# A nanobody against the strand and helix surface of PqqD

The nanobody covered two adjoining surfaces of coenzyme PQQ synthesis protein D (PqqD) from Cytophagales: a set of strands bearing hydrophobic and acidic side chains, and a largely nonpolar pocket between helices. All structures and binding outcomes described here were computed, and none was measured.

Target sequence: MDFTATTRIKLTGSQSSSVLGNETIVLNYEVGNYYELNEIGSFIWSLIQTNGEMTVGDIETKLLDEFDVEQEVCREELTEFLNHLLNEKLIETVE

Starting nanobody sequence: EVQLVESGGGVVQPGGSLRLSCAASGFTDDNRNMYWYRQAAGIERELIASINGYGNANYADSVKGRFTISRDNSENTMYLQMNSLRAEDTGLYYCVKPPDRRGRFSVSELVWGQGTLVTVSS

Predicted starting complex, target first:
């Protein structure tokens, strides 16, 4: 899926998560699959979890503020990451 | 492909000890985290310990001070030393590892072993 800066994202209602160290483990309990999110993935997950929903543009802004990453690289990596979460039904778009 | 094989489970008395092992094969990235989960009958799987590629460990409160996770990266093997075992530690113990990582922003479906049974009975 191609995202725009105004695309809105929220977590799906059928998962739980726990943090151990710098990573997050997410369980999608409709499917029974477990996932590891690394440090940056955990940061994105916690942003969406805390805010309820966010635009892709707002997520990108928070990433650029928090991590030393170039904007073009951030957009590419964020797009791939969000598509992975979408494919695993861990997030959904709101629009 | 990738495989995780647990061993070392068995029947012990309360207060006893067991050492679990997990052999990982087919993975090319040997610096990834590894995890121990356990599952008692009729209960959700519980994440009890993690260890990163540098040997730094984290524990659930239910096992802290009694269990020690360790790894040998040269053998791609993880261990769980379980001391002061209690009846509530009875369950199926799973070795868990993410597959090889791609990219800086990562989400990875975890790979599970078949589990090794630990029974603590008086």
């Amino acid at each position: 899926m191609d995202f725009t800066a105004t695309t809105r994202i929220k977590l799906t209602g059928s998962q739980s998560s726990s943090v151990l160290g710098n990573e997050t483990i997410v369980l999608n309990y409709e499917v029974g699959n477990y996932y590891e999110l690394n440090e940056i993935g955990s940061f994105i997950w916690s942003l969406i979890q805390t805010n309820g929903e966010m635009t892709v543009g707002d997520i990108e802004t928070k990433l650029l503020d928090e991590f030393d990453v170039e904007q073009e690289v951030c957009r590419e990596e964020l797009t791939e990451f969000l598509n992975h979460l979408l494919n695993e039904k861990l997030i959904e778009t709101v629009e | 492909e990738v495989q995780l094989v647990e061993s070392g489970g068995g029947v012990v008395q309360p207060g006893g000890s067991l050492r679990l092992s997990c052999a990982a094969s087919g993975f090319t990235d040997d610096n990834r985290n590894m995890y121990w989960y356990r599952q008692a009958a009729g209960i959700e799987r519980e994440l009890i310990a993690s260890i990163n590629g540098y040997g730094n460990a984290n524990y659930a409160d239910s096992v802290k001070g009694r269990f020690t996770i360790s790894r040998d990266n040269s053998e791609n093997t993880m261990y769980l030393q379980m001391n002061s075992l209690r009846a509530e530690d009875t369950g199926l113990y799973y070795c868990v590892k993410p597959p090889d990582r791609r990219g800086r922003f990562s989400v990875s479906e975890l790979v599970w072993g078949q589990g090794t049974l630990v029974t603590v009975s008086s």

Numbering is sequential along each chain and follows no antibody scheme. Residues belong to the nanobody unless marked as the target's.

In the starting model, CDR3 placed F105 among the target helices and ran alongside a strand, making backbone hydrogen bonds to target Y34, E36 and N38. CDR1 met target E23 and E36, while CDR2 rested on target L20. Each mutant was built on, and compared with, the running best, initially the starting design.

## CDR3 and its neighbours in CDR1 and CDR2

G103->D + S106->N was predicted to be neutral, and the running best was unchanged. G103 had grazed target E77, and the aspartate only brushed target N38. N106 kept the serine's backbone hydrogen bonds to target N38 and added some packing against it, with no evident net gain.

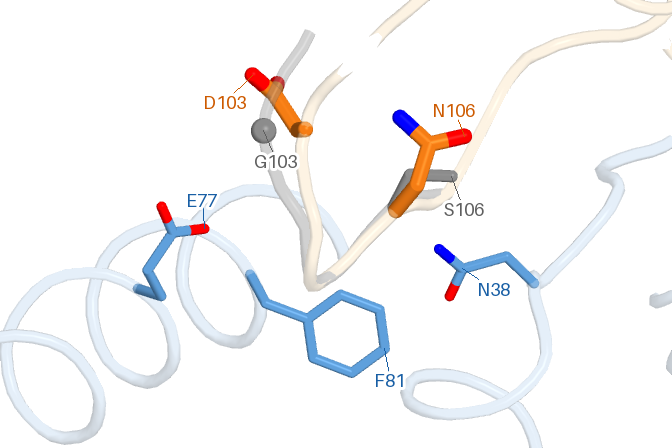
S106->N and G103->D near target N38, E77 and F81, with old side chains in gray, new ones in orange and target residues in blue. Dashes in these pictures mark polar contacts in a single prediction; the discussion ignores those that don't recur across predictions.

With N58->T + R104->H + L110->R, predicted affinity fell sharply. N58 had touched target L20, the R104 backbone had bonded to target N38 and E77, and L110 had lain against target I25, Y34, Y35 and E36. The mutant could not be placed reliably. A charge at the leucine's largely nonpolar site may have been costly, but its effect was not isolated.

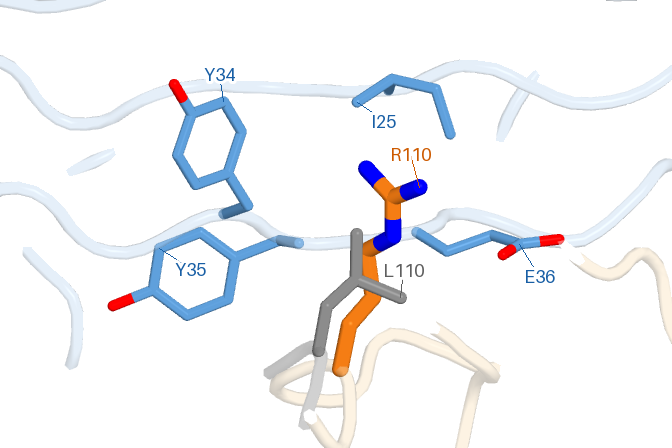
L110->R beside target I25, Y34, Y35 and E36.

S50->F + F105->L + E109->W was predicted to be deleterious. F105 had contacted target I40, I44, L63, C74, E77, L78 and F81. The smaller leucine no longer reached target L63, C74 or L78, suggesting an underfilled pocket. F50 added contact with target E23, whose hydrogen bond to binder N33 disappeared, and W109 lost the glutamate's hydrogen bond to target N33, so the cause may have been shared.

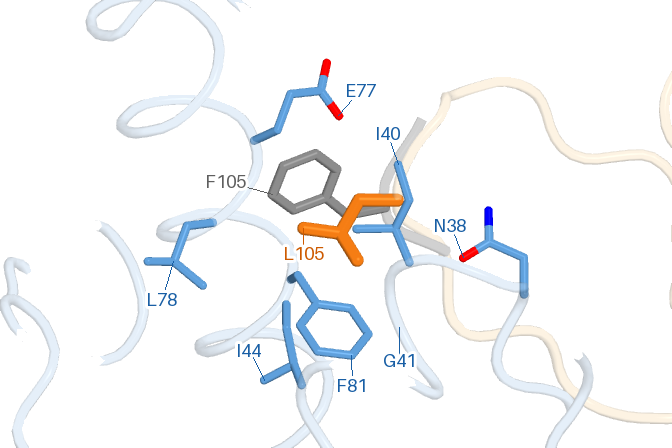
F105->L among target I40, I44, E77, L78 and F81.

Y35->T + F105->D + S108->N lowered predicted affinity greatly and left no dependable model of the complex. Binder Y35 had packed against target I25 and hydrogen-bonded to target E36, whose backbone paired with S108. Shortening the tyrosine and putting a carboxylate in the nonpolar pocket were both plausible causes.

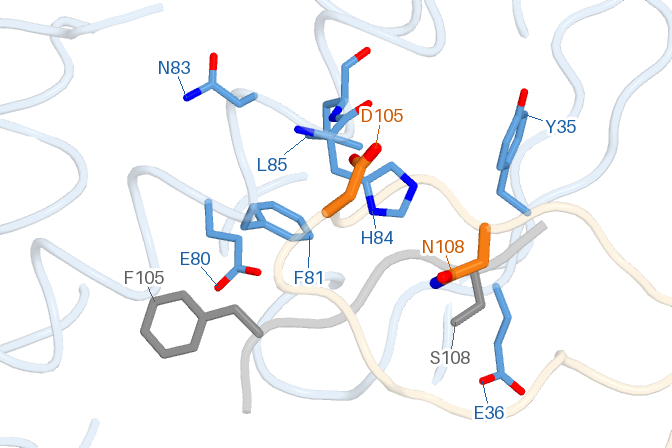
F105->D and S108->N, with the mutant laid onto the earlier pose, near target Y35, E36, F81 and H84.

The pair S50->R + L110->Y was predicted to be strongly deleterious. S50 had sat against target L20, and L110 against the strand surface around target I25 and Y34. Both replacements were bulkier and might have crowded these sites, although the mutant's position was too uncertain to show this.

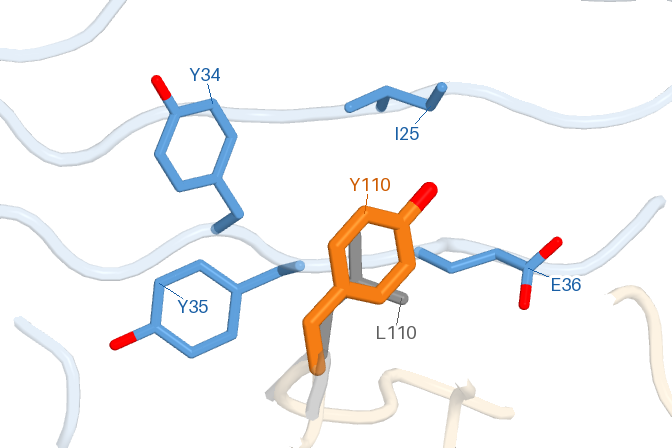
L110->Y with target I25, Y34, Y35 and E36.

For F105->Y + V107->N, predicted affinity dropped steeply, and no binding mode could be assigned with confidence. V107 had occupied a patch formed by target Y35, L37, F81, H84 and L85, next to the pocket holding F105. Each substitution brought a polar group to a mostly hydrophobic site, where shedding water may have gone uncompensated.

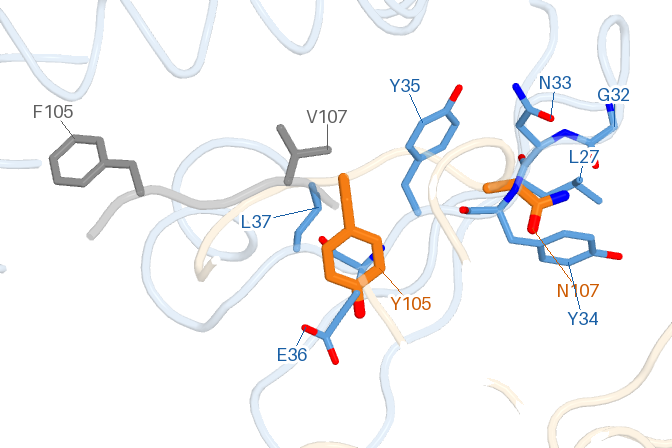
F105->Y and V107->N, with the mutant laid onto the earlier pose, near target Y34, Y35, E36 and L37.

N58->Y + S108->I was predicted to be beneficial and became the running best. Y58 contacted target L20 as the asparagine had, and I108 retained the backbone hydrogen bond to target E36. An aromatic ring may have covered the target leucine better than a small amide, but the unchanged contacts did not reveal which substitution helped.

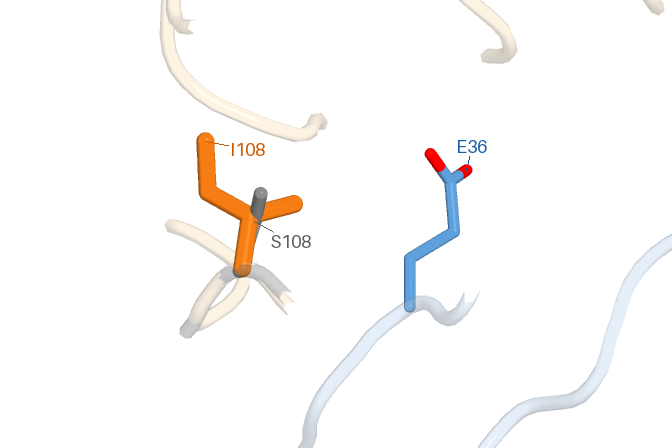
S108->I next to target E36.

## The strand surface and the helical pocket

L110->F alone caused a large fall in predicted affinity. The leucine had combined packing around target I25 and Y34 with a backbone hydrogen bond to the latter, whereas the mutant had no reliable placement. Since phenylalanine is also hydrophobic, the site appeared to select for size and shape as well.

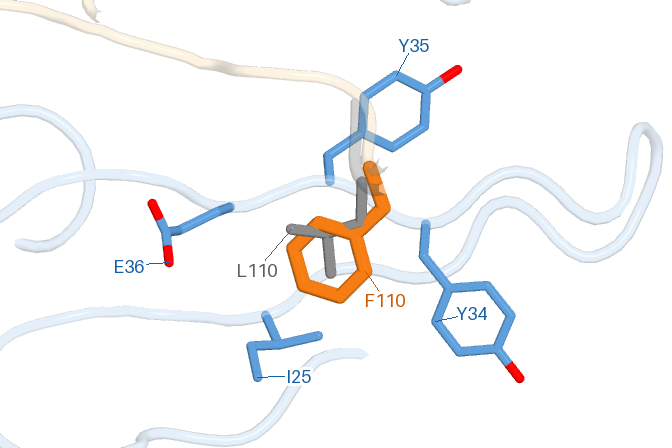
L110->F beside target I25, Y34, Y35 and E36.

F105->W was predicted to be deleterious. Tryptophan kept most of the pocket contacts but lost target F81. Elsewhere, S106 gained a hydrogen bond to target N38 while losing its packing there, and the salt bridge from R32 to target E36 disappeared. The larger ring may have fitted only by shifting the surrounding interface.

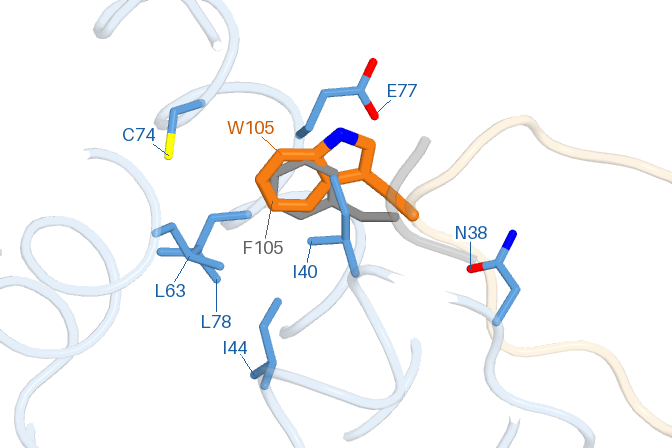
F105->W among target I40, I44, L63, C74, E77 and L78.

With D30->S + I108->T + E109->L, predicted affinity rose, and all three substitutions were carried forward. Position 30 had no persistent target contact before or after. T108 kept the backbone pairing with target E36 and added a side-chain hydrogen bond to that backbone. L109 gave up a hydrogen bond to target N33 but still packed against target N33 and Y35, and it removed a negative charge near target E88. The new bond or the relief of repulsion could each have contributed.

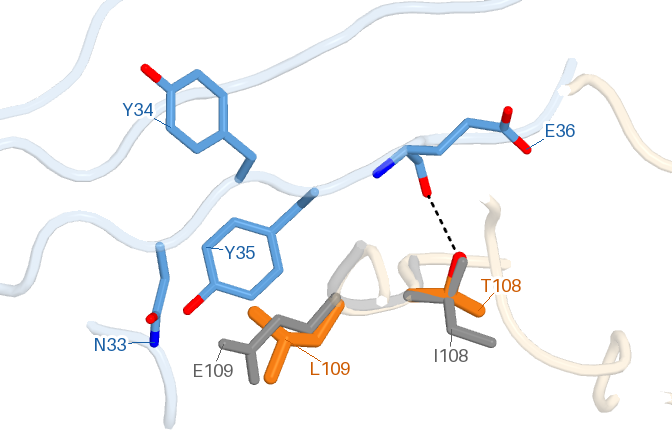
E109->L and I108->T alongside target N33, Y34, Y35 and E36.

Y35->R was predicted to be strongly deleterious. In the running best, this tyrosine lay against target L20 and I25 and hydrogen-bonded to target E36. The mutant gave no trustworthy complex, suggesting that a positive charge, even near acidic residues, could not replace the ring and its hydroxyl.

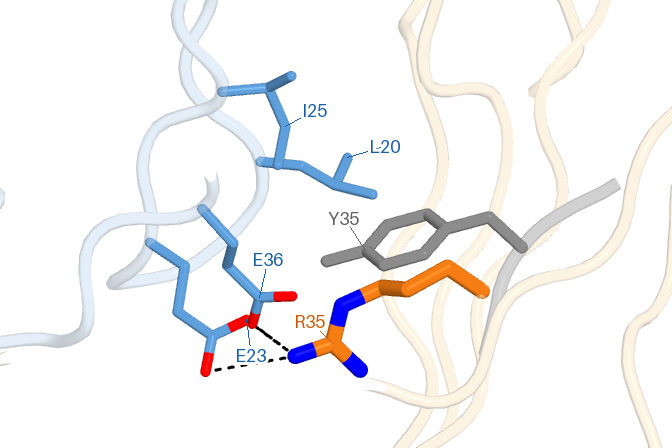
Binder Y35->R near target L20, E23, I25 and E36.

N33->R + L109->Q + L110->A sharply reduced predicted affinity, leaving the binding mode unresolved. Binder N33 had hydrogen-bonded to target E23 and E36, while the leucines had covered the strand from target N33 to E36. Disturbed polar geometry and lost hydrophobic surface were both possible explanations.

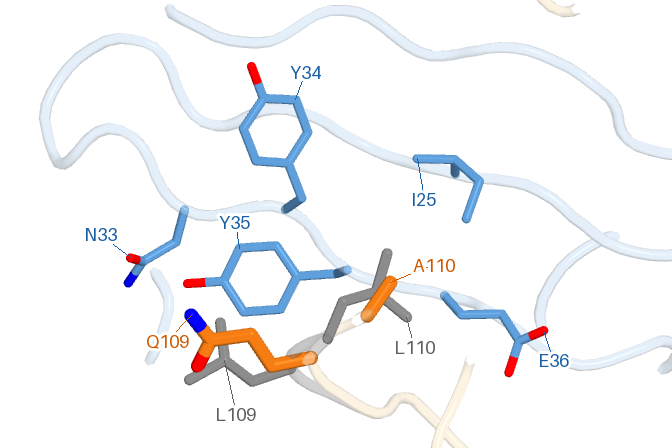
L110->A and L109->Q with target I25, N33, Y34, Y35 and E36.

F105->W + V107->P + L110->V was predicted to be deleterious, and the nanobody adopted a different pose. W105 reached target F67 and V69, while P107 moved onto target I40, I44 and E77, previously contacted by F105. V110 bonded to the backbone of target E36, whereas L110 had paired with target Y34. CDR3 thus appeared to have slipped along the strand into a less favorable register.

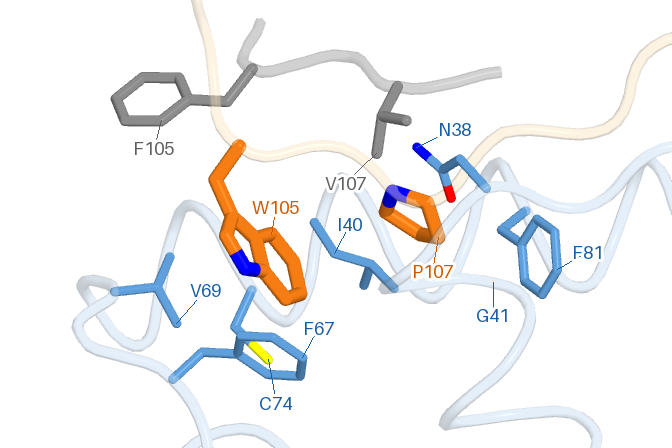
F105->W and V107->P, with the old binder laid onto the new pose, near target I40, F67, V69, C74 and F81.

## The loops around target L20, E36 and the helices

Predicted affinity fell steeply with Y58->P + P98->L. The new residues still touched target L20 and E36, respectively, but target E36 lost its salt bridge to R32 and its hydrogen bonds to binder N33 and Y35. Because proline restricts the backbone, adding one and removing another may have reshaped the loops supporting this network.

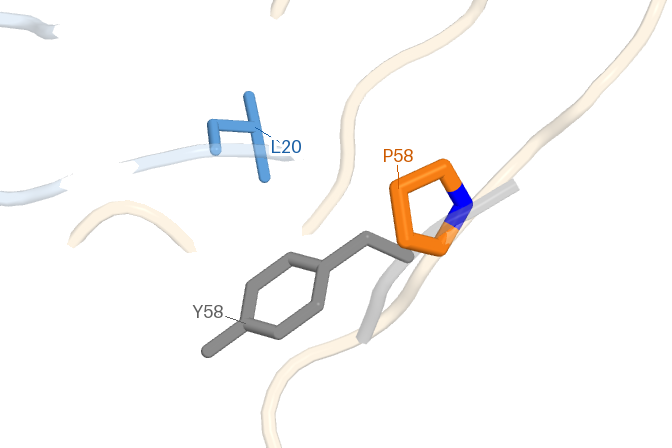
Y58->P beside target L20.

Y35->N + S50->N + F105->G was predicted to be highly deleterious. Glycine left the helical pocket essentially empty. N35 hydrogen-bonded to target E23 and E36 but lacked the tyrosine's packing against target L20 and I25, and position 50 remained in marginal contact. R32 and binder N33 also lost their bonds to target E36. The new contacts, including some from the framework, apparently fell well short of compensating.

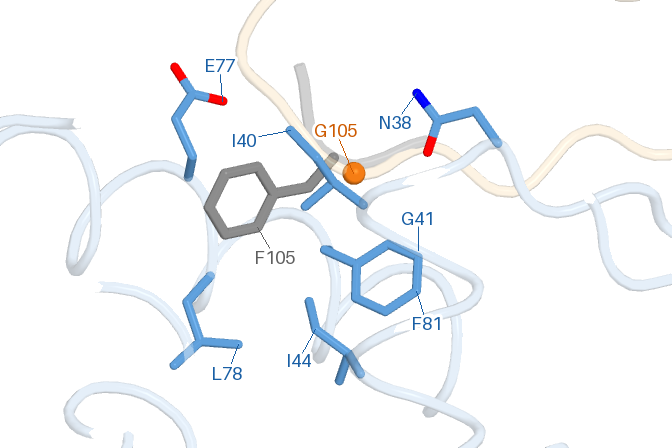
F105->G among target N38, I40, G41, I44 and F81.

P99->G raised predicted affinity and was retained in the running best. Neither residue made steady contact with the target, and the only change elsewhere was a loss of packing between Y37 and target Y34. The contacts therefore did not explain the gain, although glycine may have let CDR3 settle more easily.

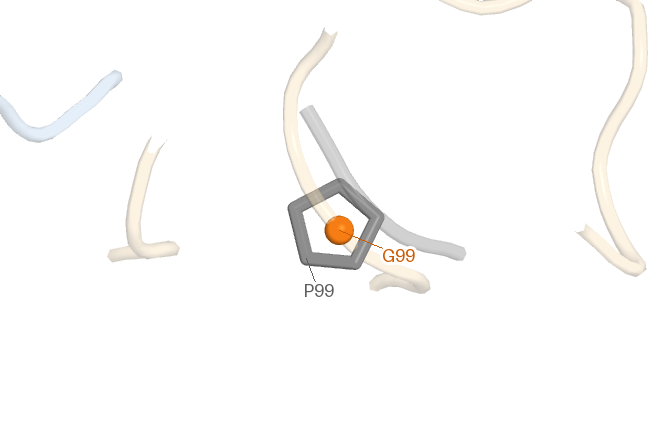
P99->G, with no target residue close enough to be drawn.

F105->I + L110->N brought a large drop in predicted affinity. Like leucine earlier, I105 failed to reach target L63, C74 and L78. N110 preserved the backbone hydrogen bond to target Y34 but lost packing against target I25 and E36. Backbone pairing seemed insufficient when side-chain packing was reduced at both sites.

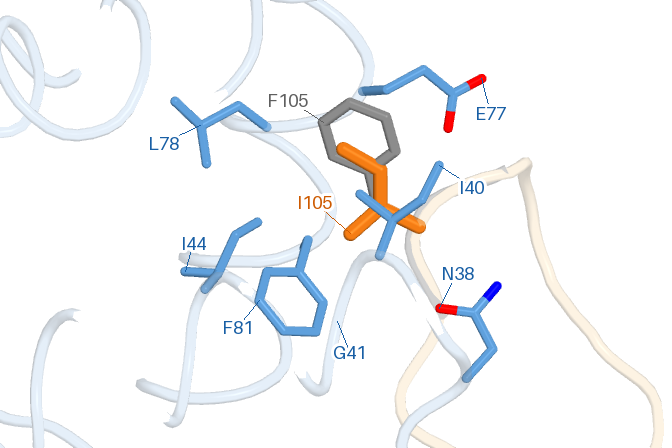
F105->I among target I40, I44, E77, L78 and F81.

The single substitution Y35->A was predicted to be strongly deleterious. Alanine made no lasting target contact, giving up both the packing against target L20 and I25 and the hydrogen bond to target E36. This pointed to the tyrosine as a major contributor, without separating the roles of ring and hydroxyl.

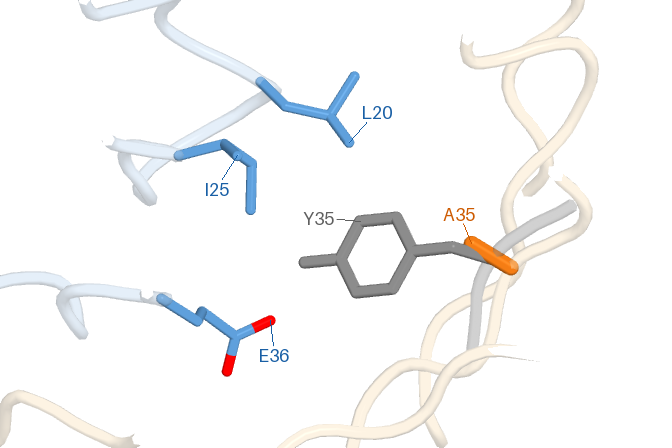
Binder Y35->A near target L20, I25 and E36.

With Y58->N + L109->E, which restored two starting residues, predicted affinity fell sharply. N58 touched target G21 as well as L20, while E109 kept contact with target Y35 but lost target N33. Binder Y35 also shifted its packing from target L20 to E36. At least one of Y58 and L109 therefore appeared to matter, perhaps by supplying nonpolar surface.

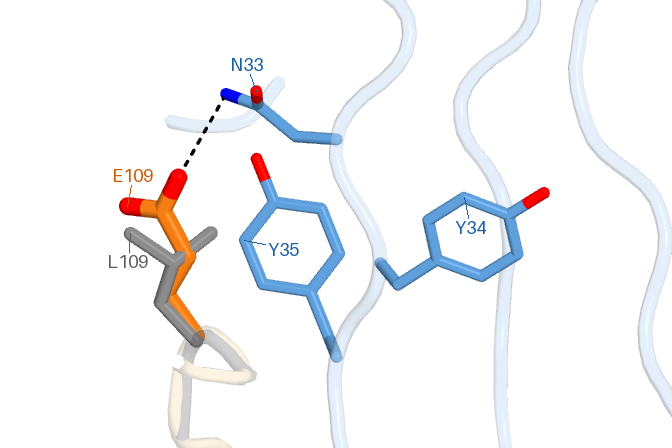
L109->E alongside target N33, Y34 and Y35.

## The whole interface

The best design overall carried D30->S + N58->Y + P99->G + S108->T + E109->L. Its predicted affinity was far higher than that of the starting nanobody, and its interface was modelled with confidence.

Final nanobody sequence: EVQLVESGGGVVQPGGSLRLSCAASGFTDSNRNMYWYRQAAGIERELIASINGYGNAYYADSVKGRFTISRDNSENTMYLQMNSLRAEDTGLYYCVKPGDRRGRFSVTLLVWGQGTLVTVSS

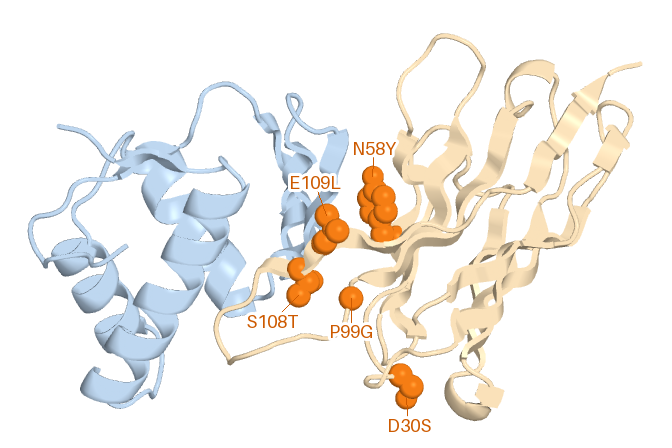
The final complex, with the target in pale blue, the nanobody in pale orange and side chains that differ from the start as orange spheres.

The predictions favored phenylalanine at binder position 105 to fill the helical pocket, leucine at 110 against the strands, and tyrosine at 35 to combine packing on target L20 and I25 with a hydrogen bond to target E36. Single substitutions supported each of these preferences. The better designs also kept a small hydrophobic V107, polar contacts from R32 and binder N33 to the target's acidic residues, and backbone pairing through positions 106, 108 and 110.

Around this core, the predictions favored tyrosine at 58, threonine at 108 and leucine at 109, although these were assessed only in combinations, as well as glycine at the noncontacting position 99. They disfavored smaller, larger or more polar residues at 105 and 110, replacement of binder Y35, and substitutions that broke up the polar network around target E36.